The starting design is a 69-residue minibinder that lays its second strand along a strand of its target, an ImmA/IrrE family metallo-endopeptidase from Weeksellaceae, and rests its helix on the neighbouring surface. All structures and outcomes described here are computed, not measured.

Target sequence: MINYDIERIVNGIIEKTKISKVPVDIETICLNYDISLEPLDADDTLSGFFLVNDNRKKIIGYNKTHSENRVRFTIAHELGHFQLHCKKDQNFFIDKSSKFFRNELSSSGILKQEREANAFAAALLMPINILEKELDKIDNKGDSNEIISKLSKKFKVSEDSMKFRLINLGIIDPN

Starting binder: MTASVRVYSEGVDVLASVSIDVSKFDENNESLRRIARIIRDVIRRRLGEDPERMIFHIFLDDDTRFVTV

The two are predicted to dock like this:
């Protein structure tokens, strides 16, 4: 369930940006990577996007009408795409033969990239060492729903995101 | 449910990846036109470019679709 390569990449980001508290300051992380954030007033069809051009200008757009927790996950998800999926081959962004990029993409490849971006966002917003510390402060571990509710509020993530994180770490059972 | 869509623009050298809610996907591409307008506006304002066309490469389970706007 855990992607250890992604966890290692995220831990490197956490160390570089000196993240020691939650909720994780996703805006400051983006600043450290010279990524501009663009709030957008859009209908529910659009969650977010990233843009990069050959001048290496980097923009993450997000739907500002979504909840704060949803917006934070969207930004982290798009940052995951930038960190994991844009730098595989540097000629890829300079060479206008986007055919190479398109020719290598398949439905299964794109779905894998989406899972990786989600894993990246989860790891970044819910870092395991901080999560374990906060979990230790909860004396009564008898109610998974209470744990999910308390931690999701502290980390400013959705209850679904926290639930999946805790399941993937083996801290709670799937029902 | 969200899906990732790759967007390629002609006339400018920009890579875009877009997260959309597939439950809002319509067959006449109105949602994609609105998204393209938003992305064009950002490209114009932030990058100083004006894309001519945007090609949406949509990846669904067993279906791949190209939409030009």
């Amino acid at each position: 369930m855990i992607n250890y390569d992604i966890e290692r990449i995220v831990n490197g980001i956490i160390e570089k940006t000196k993240i020691s508290k939650v909720p994780v300051d996703i805006e400051t992380i983006c600043l450290n990577y010279d990524i501009s954030l663009e709030p957008l007033d859009a209908d529910d069809t659009l969650s977010g996007f990233f843009l990069v051009n050959d001048n290496r200008k980097k923009i993450i757009g997000y739907n500002k009408t979504h909840s704060e927790n949803r917006v934070r996950f969207t930004i982290a998800h798009e940052l995951g795409h930038f960190q994991l999926h844009c730098k595989k081959d540097q000629n890829f962004f300079i060479d206008k033969s986007s055919k190479f990029f398109r020719n290598e993409l398949s439905s299964s490849g794109i779905l894998k990239q989406e899972r990786e971006a989600n894993a990246f966002a989860a790891a970044l917003l819910m870092p395991i060492n901080i999560l374990e510390k906060e979990l230790d402060k909860i004396d009564n571990k008898g109610d998974s729903n209470e744990i999910i509710s308390k931690l999701s509020k502290k980390f400013k993530v959705s209850e679904d995101s926290m639930k999946f994180r805790l399941i993937n770490l083996g801290i709670i059972d799937p029902n | 449910m969200t899906a990732s869509v790759r967007v390629y623009s002609e006339g400018v050298d920009v890579l875009a990846s877009v997260s959309i809610d597939v439950s809002k996907f319509d067959e006449n591409n109105e949602s994609l036109r609105r998204i393209a307008r938003i992305i064009r506006d950002v490209i114009r304002r932030r990058l100083g470019e004006d894309p001519e066309r945007m090609i949406f490469h949509i990846f669904l389970d067993d279906d791949t679709r190209f939409v030009t706007v």

Binder residues D13, L15, S17, S19 and D21 form backbone hydrogen bonds with the target between T45 and D54. The binder's helix covers the target's hydrophobic L40, L46, F49, L51 and I59, while its arginines pair with target E38 and D43. The binder's other strands meet the target between F101 and E114. Each trial is compared with the incumbent, the best design so far.

What does K24Q do to a binder loop whose lysine rests against target D44 and T45?

Predicted binding is unchanged, and the starting design remains the incumbent. The glutamine only grazes T45, while binder D21 gains a salt bridge to target R70. The lysine's packing appears dispensable.

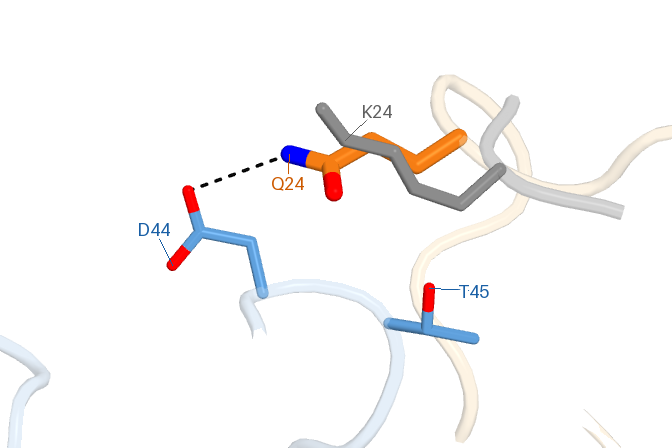
Binder substitution K24Q beside target D44 and T45, with the old side chain gray, the new one orange and target residues blue. These views use one predicted model apiece and draw its polar contacts as dashes; the text goes by what most predictions agree on, which may be fewer bonds.

How does S17V fare in the binder's second strand, where serine touches target F50 and pairs with its backbone?

It is predicted to boost binding and is carried forward. Valine keeps the backbone pairing and packs against target H81. Elsewhere, several contacts rearrange, with binder I38 now reaching target A42. Valine's preference for strands and its larger nonpolar surface may both contribute.

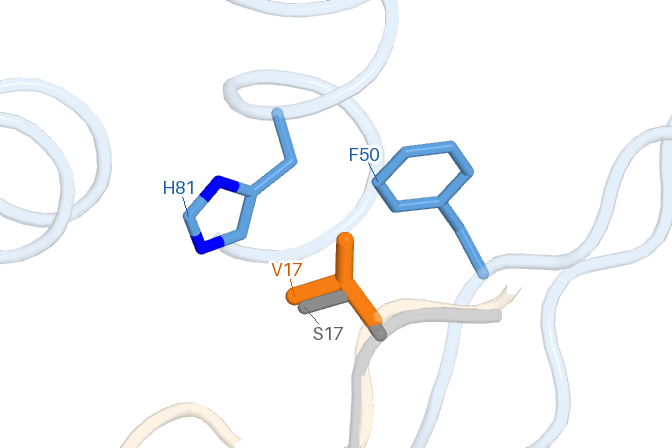
Binder substitution S17V with target F50 and H81.

What happens when L15F and F59V come together? Binder L15 pairs with the backbone of target V52 and touches F92, while binder F59, in the third strand, lies against target L105 and I110.

The pair is predicted to be neutral and is not kept. F15 retains the leucine's contacts and adds packing against V52, and V59 touches target I110 and L111. Unless the two effects cancel, position 59 seems not to need an aromatic ring.

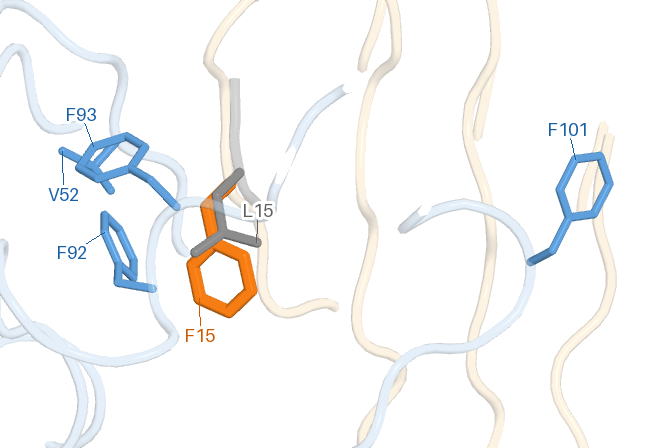
Binder substitution L15F with target V52, F92, F93 and F101.

What comes of two prolines, S9P and F59P? Binder S9, in the first strand, has no lasting target contact, and F59 touches target L105 and I110.

This design ranks better and becomes the incumbent. P9 still has no steady partner, P59 keeps I110, and binder S4 gains a hydrogen bond to target H81. Proline restricts the backbone and might help hold the binder in its bound shape, but the trial cannot assign the gain to either substitution.

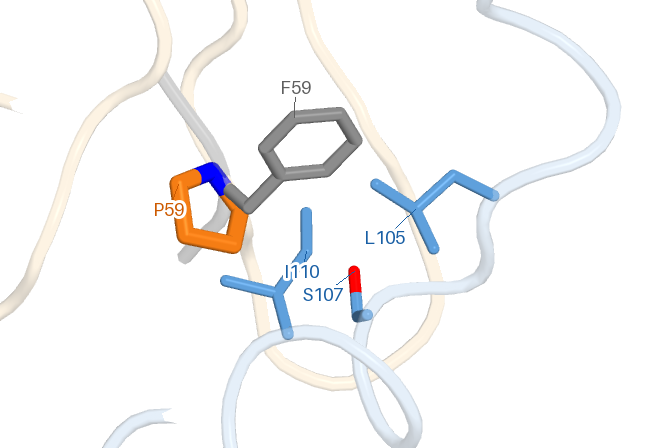
Binder substitution F59P with target L105, S107 and I110.

Binder E10 sits in a loop without a steady target contact, so what follows from E10I?

The substitution is predicted to be deleterious, and E10 stays. Isoleucine packs against target I94, and the binder shifts position. Its M1 now pairs with the backbone of target T45 and S47, while its S4 and R6 lose hydrogen bonds to target H81, E114 and Q113. A hydrophobic side chain on this loop may favor a competing, poorer placement.

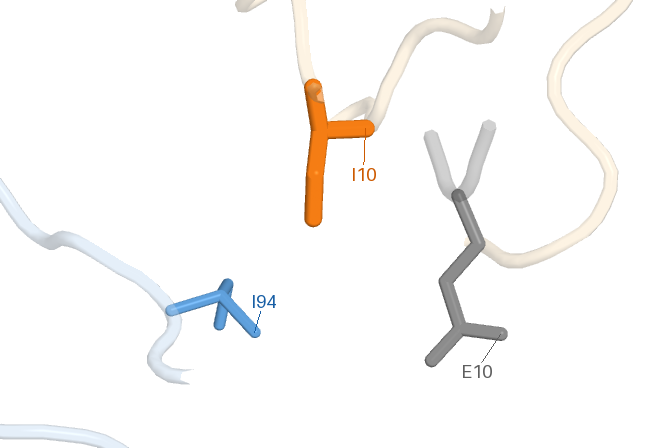
Binder substitution E10I with target I94, the old binder overlaid on the new pose.

How do D13Q and V17M compare with the incumbent? Binder D13, in a loop, pairs with the backbone of target D54, lies near its like charge and forms a salt bridge with K96. Binder V17 pairs with target F50 and touches H81.

Together they leave predicted binding unchanged, and neither is kept. Both backbone pairings survive. Q13 gives up the salt bridge but hydrogen-bonds to the backbone of target F93, and M17 reaches target H85 as well as H81. Removing the aspartate's charge may cost an attraction as it relieves a repulsion.

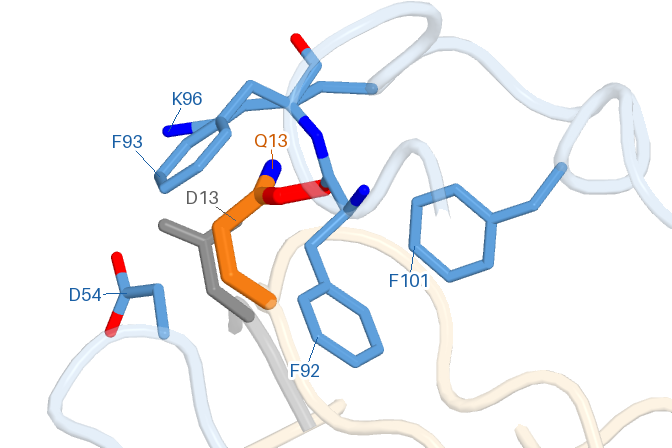
Binder substitution D13Q with target D54, F92, F93, K96 and F101.

What is the effect of L15P, where the binder's second strand pairs with the backbone of target V52?

It is predicted to be harmless, and the incumbent stands. P15 keeps a backbone bond to V52, as proline can still accept one, and touches target F101. Binder D13 loses its backbone bond to target D54, while binder V14 gains packing against target L51, so gains and losses may balance.

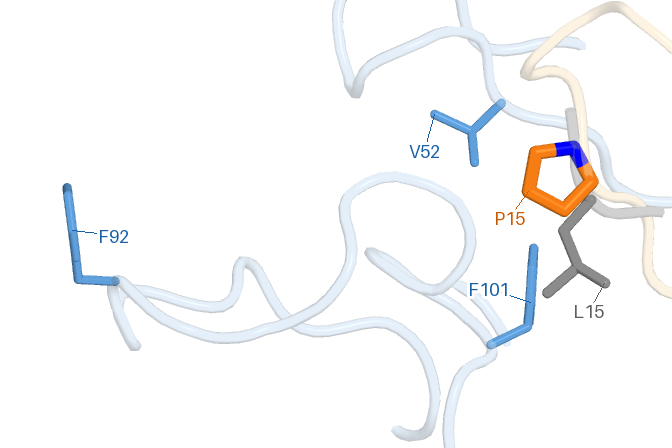
Binder substitution L15P with target V52, F92 and F101.

In the binder's helix, I35 leans on target L46. Does shortening it with I35V matter?

The variant ranks about the same and is set aside. Valine still reaches L46, which suggests that this hydrophobic contact does not depend on isoleucine's extra carbon.

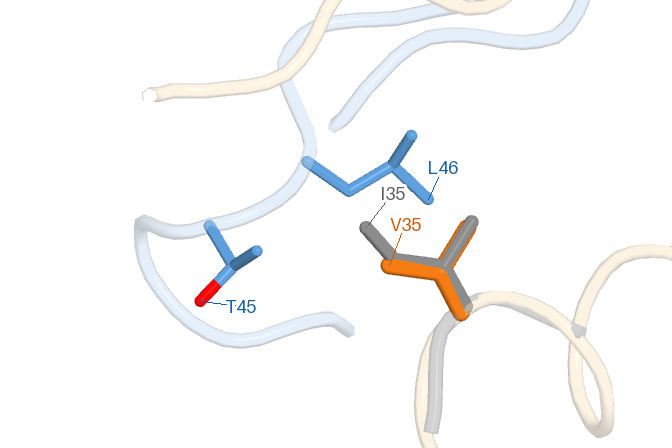
Binder substitution I35V with target T45 and L46.

What about R6S with E10D, given that binder R6 hydrogen-bonds from the first strand to target Q113 and E10 has no stable partner?

The combination is predicted to be neutral, leaving the incumbent in place. Neither new residue holds a target contact, and binder S4 loses its bond to target H81. The bond to Q113 seems expendable, and aspartate preserves the loop's charge.

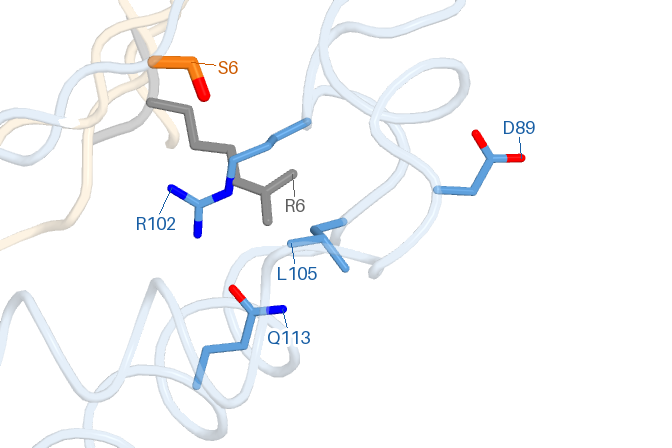
Binder substitution R6S with target D89, R102, L105 and Q113.

How does the design respond when E10T replaces that same unengaged loop glutamate?

Predicted binding is unchanged, so E10 remains. Threonine likewise makes no persistent target contact. It is uncharged and branched like isoleucine, but polar, which points to hydrophobicity rather than lost charge as the likely trouble with E10I.

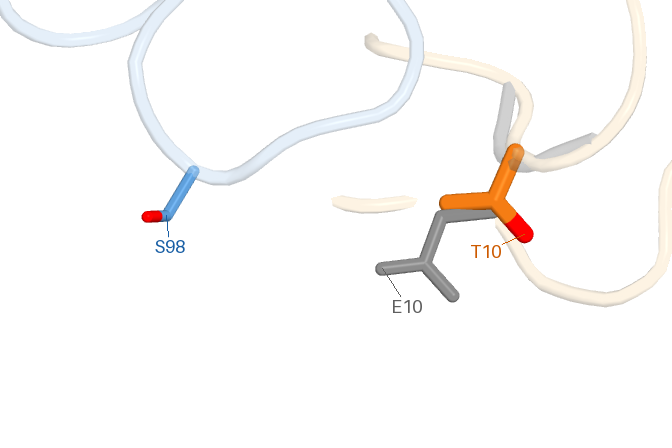
Binder substitution E10T with target S98.

What does D13N do on its own, replacing the binder aspartate that lies against target D54 and forms a salt bridge with K96?

It is predicted to be harmless but is not adopted. Asparagine keeps the backbone pairing with D54 and adds another hydrogen bond to it, while losing K96. As with glutamine, one polar interaction appears to stand in for another.

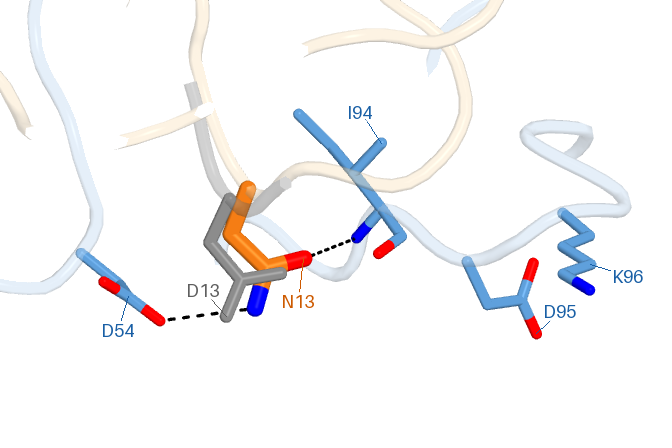
Binder substitution D13N with target D54, I94, D95 and K96.

Binder R46, in the helix, forms a salt bridge with target E38, hydrogen-bonds to S36 and touches I59. Where does R46Q rank?

It comes out about level with the incumbent, which stays. Glutamine loses S36 but hydrogen-bonds to E38 and packs against both E38 and I59. A neutral polar side chain may suffice, perhaps because binder R45 offers E38 another positive charge.

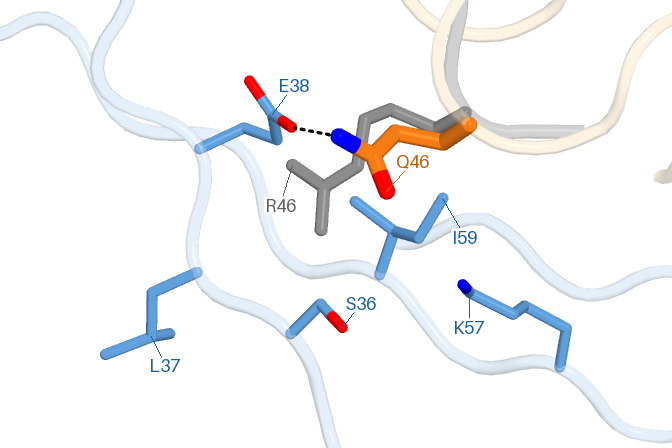
Binder substitution R46Q with target S36, L37, E38, K57 and I59.

What if L15P is combined with I55L? Binder L15 pairs with target V52, whereas I55, in the binder's third strand, has no regular target contact.

The pair is predicted to be neutral and is not carried forward. This time P15 loses the backbone bond to V52 and touches target K96, and binder D13 again loses its backbone bond to target D54. L55 finds no steady partner. This end of the strand pairing seems to tolerate some loosening.

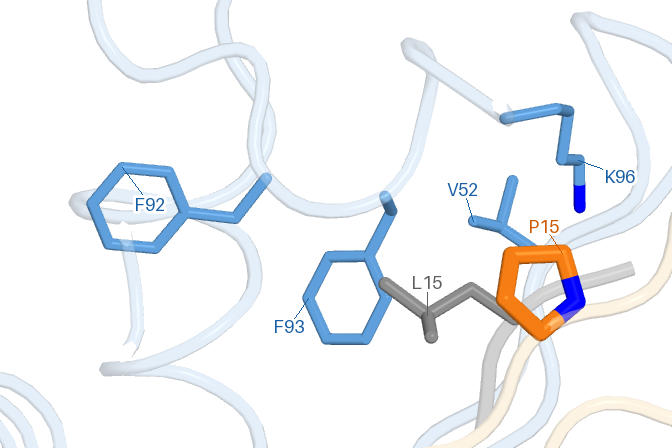
Binder substitution L15P with target V52, F92, F93 and K96.

What results from V18A, which trims a valine in the binder's second strand that packs against target F49?

The substitution is predicted to be beneficial, giving a new incumbent. Alanine only brushes target L46, G48 and F49, and binder R6 loses its hydrogen bond to target Q113. These contacts do not explain the gain, though a smaller side chain might let the paired strands settle more comfortably.

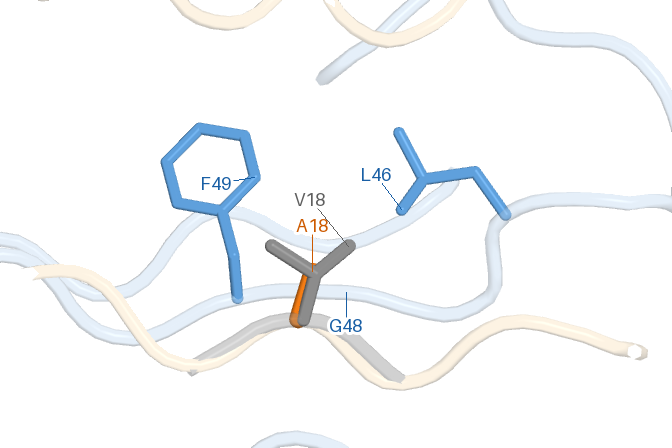
Binder substitution V18A with target L46, G48 and F49.

With binder R6 now resting against target L105, how does R6K fare?

Predicted binding is unchanged, and arginine is retained. Lysine keeps the L105 contact and adds a salt bridge to target D95. Such bridges often yield little when water competes for the charges, which may be the case here.

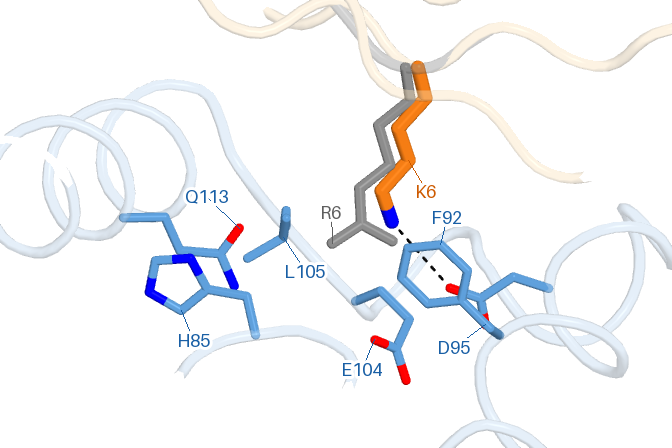
Binder substitution R6K with target residues including D95, L105 and Q113.

The best design overall carries S9P, S17V, V18A and F59P. It ranks far better than the start, and its interface is predicted with confidence.

Its sequence is: MTASVRVYPEGVDVLAVASIDVSKFDENNESLRRIARIIRDVIRRRLGEDPERMIFHIPLDDDTRFVTV

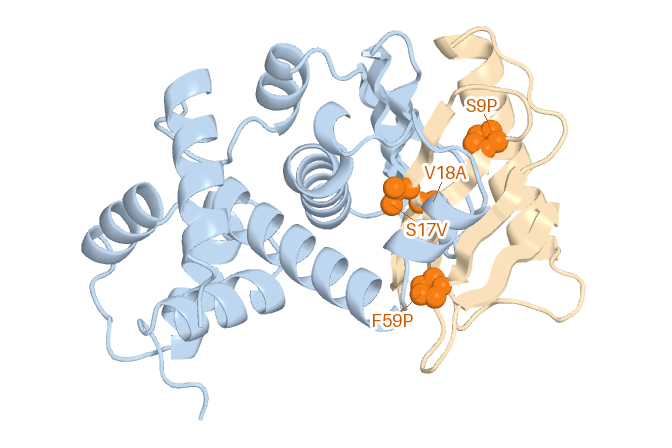
The whole final complex, with the target pale blue, the binder pale orange and side chains that differ from the start as orange spheres.

For this target, the predictions favor a binder that pairs its backbone with the stretch from T45 to D54, using binder positions 13, 15, 17, 19 and 21, with some latitude at 13 and 15. Along that strand they prefer a nonpolar residue such as valine to serine at 17, and a small alanine to valine at 18. In the binder's helix, hydrophobic residues at 35, 38, 39, 42, 43 and 47 cover the target patch around L46, F49, L51 and I59. Binder arginines at 34, 45 and 46 meet target D43 and E38, although glutamine serves about as well at 46.

On the other flank, binder S4 hydrogen-bonds to target H81 and E114, and a compact residue at binder position 59 is enough to touch target I110. Prolines at binder positions 9 and 59 are favored as a pair, while positions 6 and 24 accept other polar residues. The predictions also favor keeping binder position 10 polar and avoiding a hydrophobic residue such as isoleucine there, which shifts the modelled pose and diminishes predicted binding.